Shaping a minibinder against serine acetyltransferase

The starting design is a helical minibinder of 86 residues, lying against a largely hydrophobic, helical stretch of serine acetyltransferase from Eubacteriales. All structures and changes in binding described here come from computation, not measurement.

Target sequence: MKKHIIEISKELKKNKGFRTKLSLICYRIGFLENYIIKRKILKIILNILYKVLKLFTFVFSTGDIPPKGCYIDYGIRVPHGFQGIFINENAKIGKNVTIFQNVTLGAIEKTPYKANIIIGNDVYIGCGCIILGNTQIGNNVRIGAGTKIINKNIPDNKTVVNKYELTII

Starting design: SMLKFIIRFIIFVLELYVKKIKNKKEKKNLRKDIKAIEKLVKSGGDKKTLKEVIRVLRKFIKIVDNPMLRRDLKELIEDLEAFIKA

Co-folded model of the target and the binder:
């Protein structure tokens, strides 16, 4: 337990703003309940606390909160809070990942195959990125703003950007 | 003591929501219900207090318009009921 509290504290220091910190605390209580705590009575207590915190954040519109079933390792940074960030419950996210606003980590609808998104450690995800399907992102990957990655595996230590053209009139 | 913390946090959230209620009758009724819970917290009857919290939350669901908030409240009530039986 002490190691997890230390890691959560370090993570909170990486994120500025009351609303962001509150959303992270709420997610991390759910995370502890879902992945760390084994004793039934403690799991019930933590789950109640998680739901009361979620109610509080909802009443005060503090922003989106990742589903507690989504595994996010410690050290997540959200420089603009959780606004517009949608993470599928089946996603697994490594240590020290940075996620900007309006990022989707999601399944592809209308397929019988349910996608799992795996994000490695030390990944940077620019704003507006859409990552869908069976997609694996390696460690130390940087994904430029607005990038769409669908059913692809990105090796470690890569930078992924769009090709695009501008029409200036 | 953890149970008392959770109950006091629920009271705090309900008190904040009372400020947003425009209907004077609903506002007065929820304040009355909150005071009833606070009295039971002081008497030290943890199981009785939690049952009163559940009763108030069920009434609160009826005045909430947001479907997502209603769902979250229903799930909270189910967890509190499970805790009483444990």
């Amino acid at each position: 337990m002490k190691k997890h509290i230390i890691e959560i504290s370090k993570e909170l220091k990486k994120n500025k703003g009351f609303r962001t910190k509150l959303s992270l605390i709420c997610y991390r209580i759910g995370f502890l309940e879902n992945y760390i705590i084994k004793r039934k009575i403690l799991k019930i207590i933590l789950n109640i606390l998680y739901k009361v915190l979620k109610l509080f954040t909802f009443v005060f519109s503090t922003g989106d909160i990742p589903p507690k079933g989504c595994y996010i390792d410690y050290g997540i940074r959200v420089p603009h809070g959780f606004q517009g960030i949608f993470i599928n419950e089946n996603a697994k996210i490594g240590k020290n990942v940075t996620i900007f606003q309006n990022v989707t980590l999601g399944a592809i609808e209308k397929t019988p195959y349910k996608a799992n998104i795996i994000i490695g450690n030390d990944v940077y995800i620019g704003c507006g990125c859409i990552i869908l399907g069976n997609t694996q992102i390696g460690n130390n990957v940087r994904i430029g703003a607005g990038t769409k990655i669908i059913n692809k595996n990105i090796p470690d230590n890569k930078t992924v950007v769009n090709k695009y053209e501008l029409t200036i009139i | 003591s953890m149970l008392k913390f959770i109950i006091r946090f629920i009271i705090f959230v309900l008190e904040l929501y009372v400020k947003k209620i425009k209907n004077k009758k609903e506002k007065k009724n929820l304040r009355k219900d909150i005071k009833a819970i606070e009295k039971l917290v002081k008497s030290g009857g943890d199981k009785k207090t939690l049952k009163e919290v559940i009763r108030v939350l069920r009434k609160f669901i009826k005045i909430v318009d947001n479907p997502m908030l209603r769902r979250d409240l229903k799930e909270l009530i189910e967890d509190l009921e499970a805790f009483i039986k444990a």

On binder helix 1, Met2, Ile6, Phe9, Ile10, Phe12, Val13 and Leu16 cover the target from Ile45 to Phe60. Helix 4 runs back alongside, with Leu69, Leu73, Leu76, Leu80 and Phe83 reaching from the target's Phe58 to its Ile41. The binder's Asp72 and Asp79 form salt bridges with target Lys54 and Lys51, respectively. All substitutions are in the binder, and the starting design is the first running best.

Trial 1. What does Val13 to Ala, in helix 1, do?

Result: It is predicted to be neutral, and is not kept. Alanine still touches target Leu55 and Phe56, which suggests a smaller nonpolar side chain suffices here.

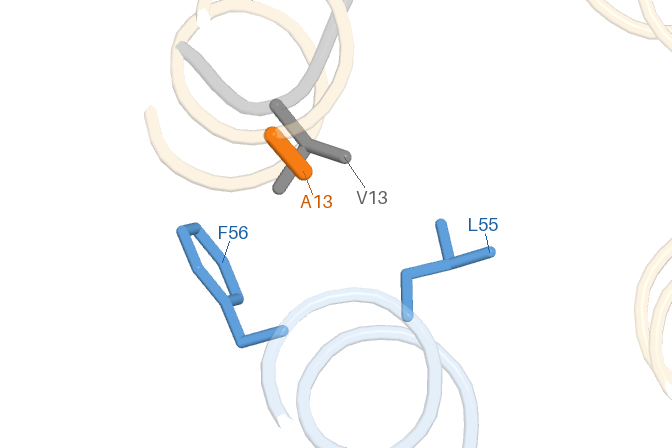
Val13 to Ala beside target Leu55 and Phe56, with the old side chain gray, the new one orange and target residues blue. The close-ups each come from a single predicted structure, whose polar contacts are dashed; the description keeps to bonds found in a majority of the models.

Trial 2. How do Tyr17 to Leu and Lys20 to Leu in helix 1 fare with Leu69 to Phe and Asp79 to Ser in helix 4?

Result: The modelled interface holds level, so the running best stands. Leu17 rests on target Val59, while Leu20 loses lysine's hydrogen bond to that residue's backbone. Phe69 keeps leucine's partners. Ser79 hydrogen-bonds to target Asn47 and Lys51 but gives up the salt bridge. Gains and losses may cancel.

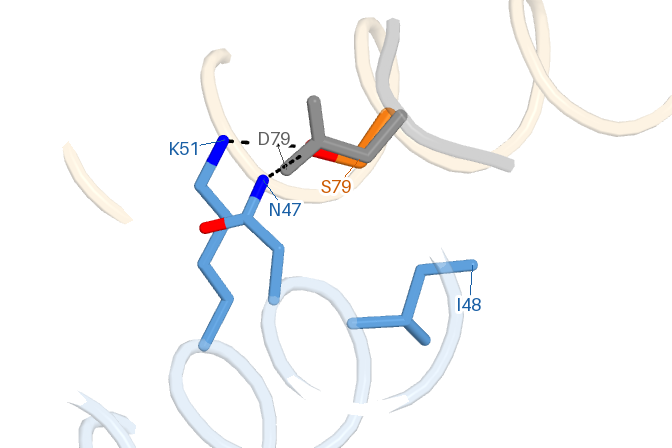
Asp79 to Ser with target Asn47, Ile48 and Lys51.

Trial 3. What follows from Leu69 to Val, Leu73 to Val, Leu76 to Phe and Leu80 to Ile, all in helix 4?

Result: The variant is far less likely to bind, by the model, and is dropped. It has no reliable placement on the target. The four leucines covered target Ile48, Lys51, Val52, Leu55 and Phe58. The replacements are all hydrophobic, so shape may be the trouble, though none can be singled out.

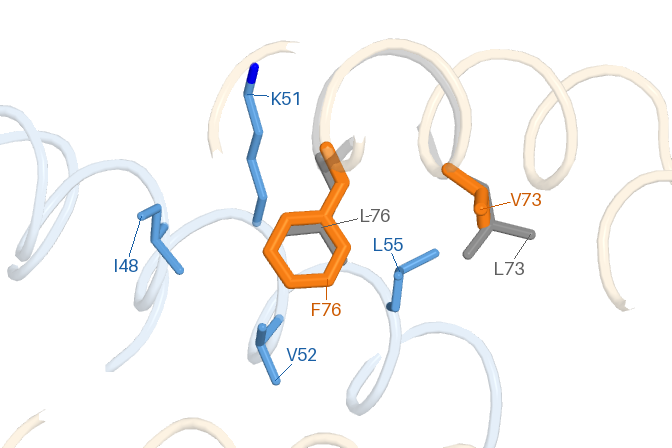
Leu76 to Phe and Leu73 to Val near target Ile48, Lys51, Val52 and Leu55.

Trial 4. What about Phe5 to Ser in helix 1, with Asp72 to Phe, Leu76 to Tyr and Leu80 to Phe in helix 4?

Result: The set is predicted to be strongly deleterious and is discarded. Its position on the target is uncertain. Phe5 only grazed target Leu49, but three new rings on helix 4 might crowd the surface from target Ile48 to Lys54.

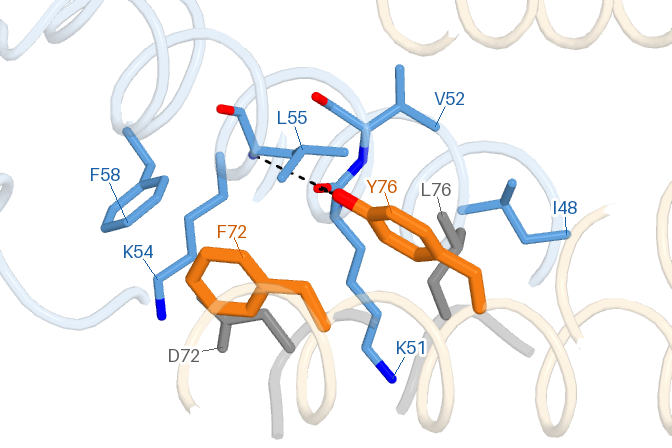
Leu76 to Tyr and Asp72 to Phe near target Ile48, Lys51, Val52, Lys54, Leu55 and Phe58.

Trial 5. How do Phe5 to Tyr, Phe9 to Trp and Phe12 to Gln in helix 1 combine with Leu73 to Ala in helix 4?

Result: Predicted binding hardly moves, and nothing is kept. Tyr5 makes no lasting contact. Trp9 retains target Leu53 and Phe56 but loses Val52, Gln12 still lies on target Phe56, and Ala73 only brushes target Leu55. These positions appear to have some latitude.

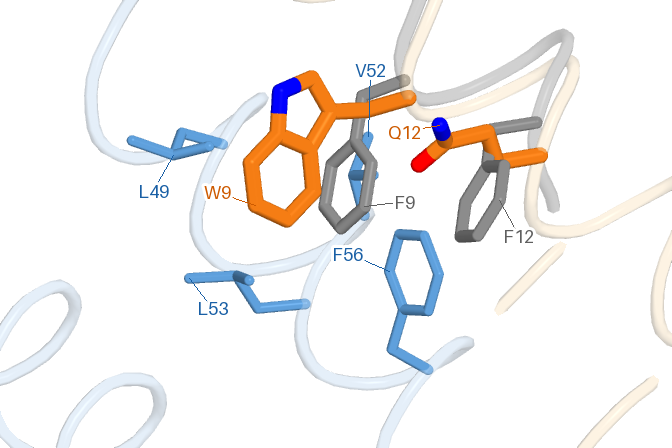
Phe9 to Trp and Phe12 to Gln with target Leu49, Val52, Leu53 and Phe56.

Trial 6. What is the effect of Asp79 to Glu, in helix 4?

Result: The design is about as likely to bind, by the model, so Asp79 stays. The longer acid still hydrogen-bonds to target Asn47 and touches Lys51, but loses the salt bridge and the contact with Ile48. That bridge seems dispensable.

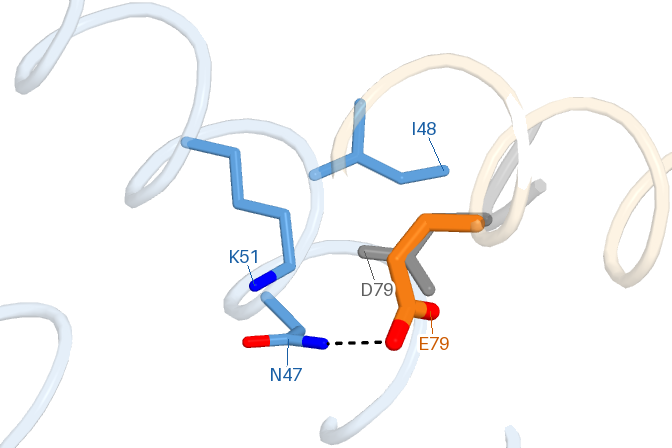
Asp79 to Glu with target Asn47, Ile48 and Lys51.

Trial 7. What happens with Ile6 to Thr, in helix 1?

Result: The modelled interface improves, making this the running best. Isoleucine pressed on target Ile48, whereas threonine only skims Ile45, Ile48 and Leu49. Elsewhere, binder Met2 gains target Leu42, Val13 gains target Val52, and Tyr17 hydrogen-bonds to the backbone of target Leu55. A smaller side chain may let the helix settle more closely.

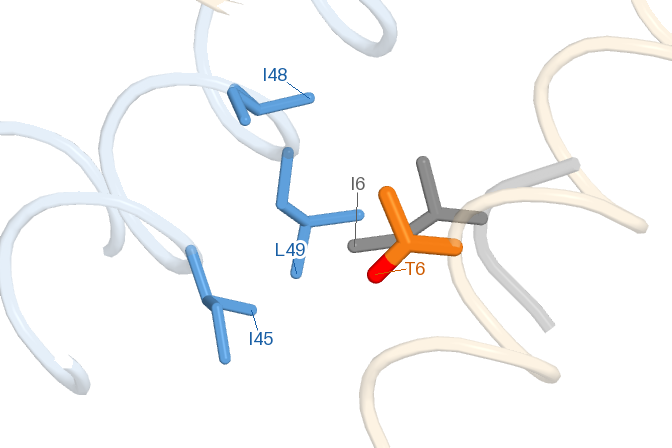
Ile6 to Thr with target Ile45, Ile48 and Leu49.

Trial 8. How do Met2 to Glu and Lys20 to Gly in helix 1 fare with Leu76 to Arg and Phe83 to Arg in helix 4?

Result: The modelled interface deteriorates sharply, and the set is rejected. No dependable pose emerges. Three charges replace side chains that lay on nonpolar target residues, including Ile41, Ile45 and Val52, and burying charge is usually costly. Glycine also cannot make lysine's hydrogen bond to target Val59.

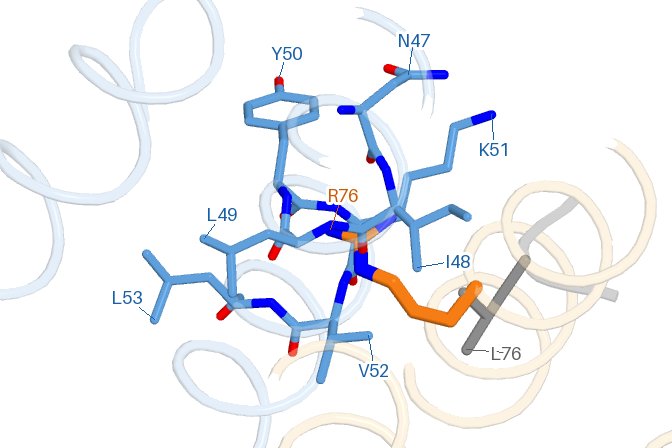
Leu76 to Arg, overlaid on the earlier pose, beside target residues Asn47 through Leu53.

Trial 9. What does Thr6 to Arg, in helix 1, do?

Result: This lone substitution is predicted to be highly deleterious, so Thr6 remains. The model cannot place the variant with confidence. Threonine sat by target Ile45, Ile48 and Leu49, a nonpolar spot that probably has neither room for arginine nor a partner for its charge.

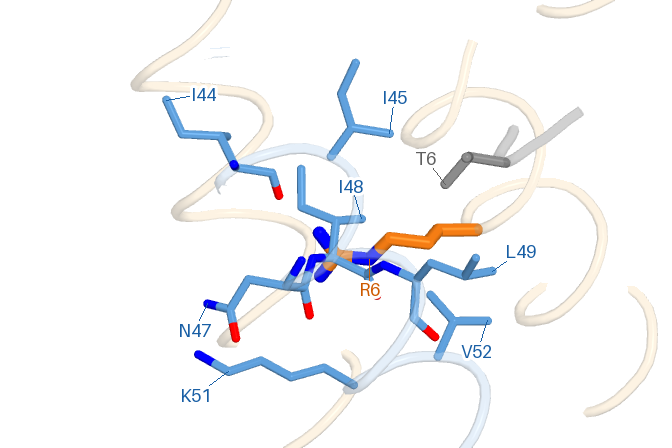
Thr6 to Arg, overlaid on the earlier pose, near target Ile44, Ile45, Asn47, Ile48, Leu49, Lys51 and Val52.

Trial 10. What comes of Val13 to Asp, Tyr17 to Met and Lys20 to Trp in helix 1, plus Phe83 to Ile in helix 4?

Result: Binding becomes much less likely, by the model, and the running best stands. The pose is unresolved. Asp13 would bring charge against target Val52, Leu55 and Phe56. The hydrogen bonds of Tyr17 and Lys20 are also at stake, as is the ring of Phe83 on the target's isoleucines, so the cause is unclear.

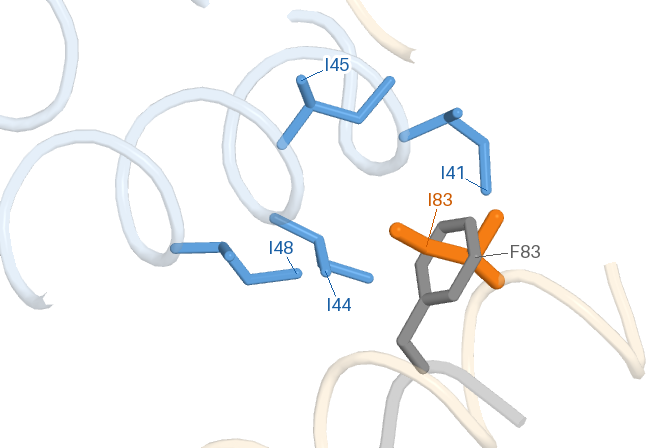
Phe83 to Ile with target Ile41, Ile44, Ile45 and Ile48.

Trial 11. What about Phe9 to Tyr and Leu16 to Phe in helix 1, with Glu75 to Val and Leu80 to Ile in helix 4?

Result: A steep deterioration of the modelled interface rules this set out. No trustworthy pose shows why. Tyr9 would add a hydroxyl amid target Leu49, Val52, Leu53 and Phe56, and Phe16 would add bulk beside Phe56, but neither is tested alone.

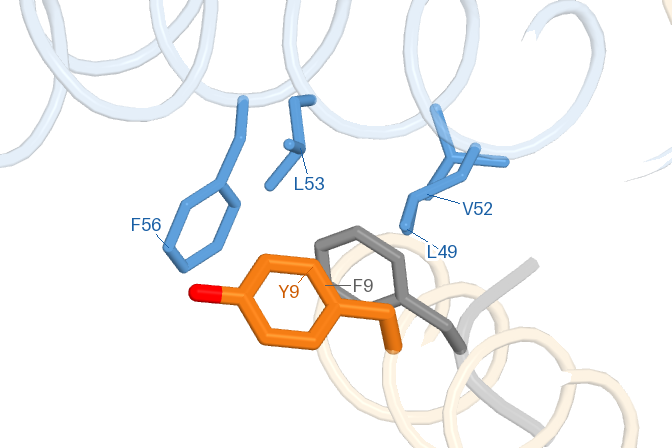
Phe9 to Tyr with target Leu49, Val52, Leu53 and Phe56.

Trial 12. How do Leu16 to Met in helix 1, Val41 to Leu in helix 2, and Asp72 to Leu and Leu80 to Ile in helix 4 fare?

Result: The set is predicted to be strongly beneficial, and all four enter the running best. Asp72 had come to make only a glancing contact with target Leu55, whereas Leu72 nestles against Lys51, Lys54 and Leu55. Lysine's hydrocarbon stem can suit a nonpolar neighbor. Met16 adds target Phe60 to Phe56, Ile80 stays on target Ile48, and binder Leu41 has no stable target contact. Broader hydrophobic packing is a plausible cause, but no one substitution can claim it.

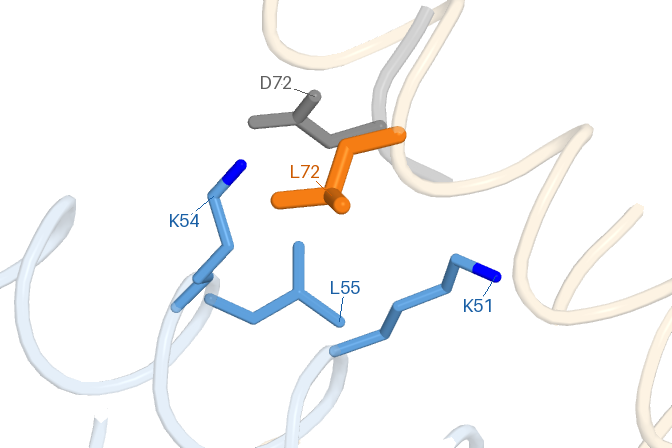
Asp72 to Leu with target Lys51, Lys54 and Leu55.

Trial 13. What does Leu69 to Glu, in helix 4, do?

Result: The predicted effect is neutral, and leucine stays. Glutamate keeps the contacts with target Leu55 and Phe58. Near the interface's edge, its charged tip may be able to reach water.

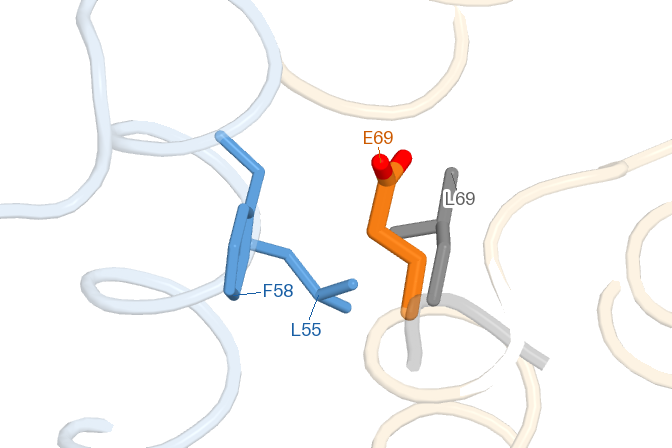
Leu69 to Glu with target Leu55 and Phe58.

Trial 14. What follows from Thr49 to Ala, in helix 3?

Result: The modelled interface is essentially unchanged, and Thr49 is retained. Neither side chain holds a contact with the target, which probably explains this.

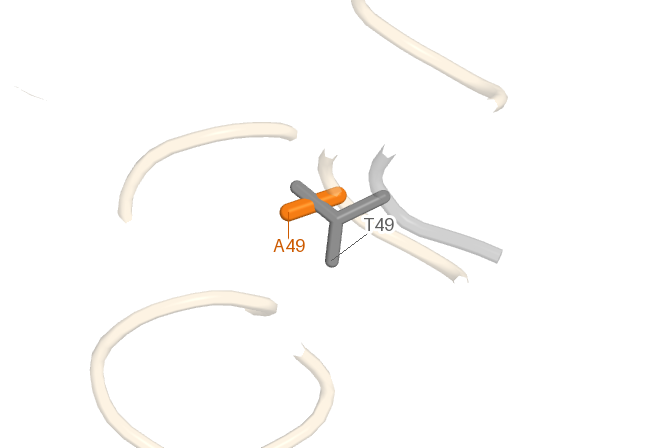
Thr49 to Ala, with no target residue close enough to draw.

Trial 15. How does Asn66 to Asp, in the loop before helix 4, fare?

Result: Binding is about equally likely, by the model, so the running best stands. Both similarly shaped side chains touch target Phe58, and the charge seems to matter little.

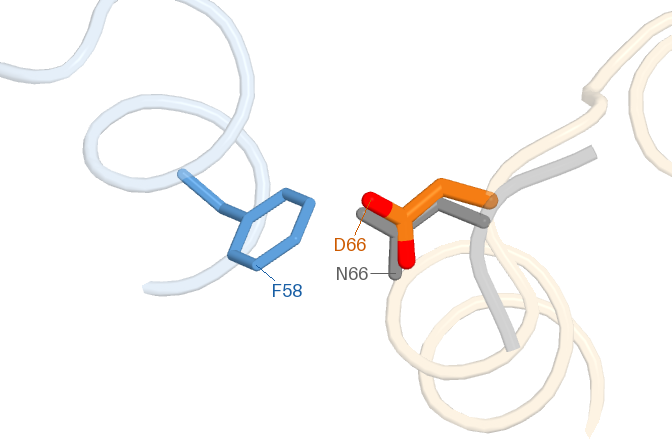
Asn66 to Asp with target Phe58.

Trial 16. What happens with Asp79 to Ala, in helix 4?

Result: The modelled interface improves, and Ala79 joins the running best. Alanine keeps the contact with target Ile48 and gives up Lys51, which now forms a salt bridge with binder Glu75. Binder Leu3 also reaches target Ile45, though some packing elsewhere is lost. Serine (within a set) and glutamate were neutral in the starting design, so the gain may reflect a small nonpolar group suiting target Ile48.

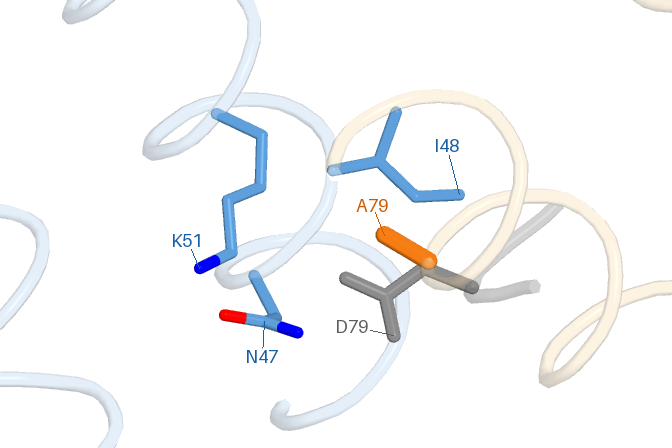
Asp79 to Ala with target Asn47, Ile48 and Lys51.

The overall best carries Ile6 to Thr, Leu16 to Met, Val41 to Leu, Asp72 to Leu, Asp79 to Ala and Leu80 to Ile. It is far more likely to bind than the starting design, by the model, and its interface is predicted with confidence.

Final design: SMLKFTIRFIIFVLEMYVKKIKNKKEKKNLRKDIKAIEKLLKSGGDKKTLKEVIRVLRKFIKIVDNPMLRRLLKELIEAIEAFIKA

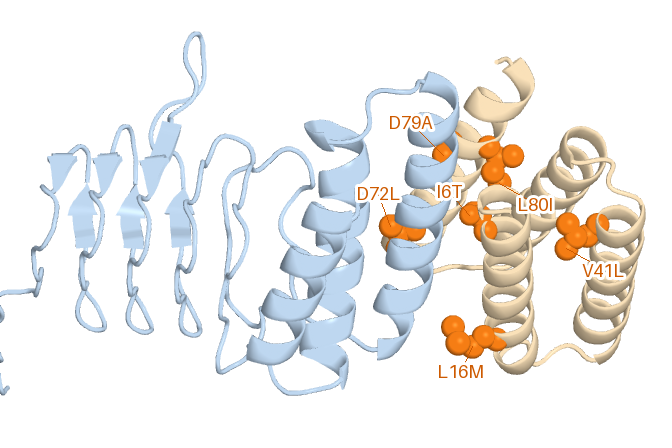
The final complex, with the target pale blue, the binder pale orange and side chains that differ from the start as orange spheres.

The predictions favor a mostly nonpolar face across two binder helices. In helix 1, that means Met2 on target Leu42, Ile45 and Leu46, a small uncharged residue at 6, an aromatic ring at 9, a small nonpolar residue at 13, and Met16 and Tyr17 around target Leu55, Phe56 and Val59. In helix 4, it means leucines at 72 and 76 along target Lys51 to Leu55, Ala79 and Ile80 on target Ile48, and Phe83 on the target's isoleucine cluster, with Glu75 pairing with both lysines. Binder positions 66 and 69 tolerate an acid. The predictions argue against arginine at 6 and, less firmly because the substitutions came in groups, against charge at 2, 13, 76 or 83 and aromatic rings at 76.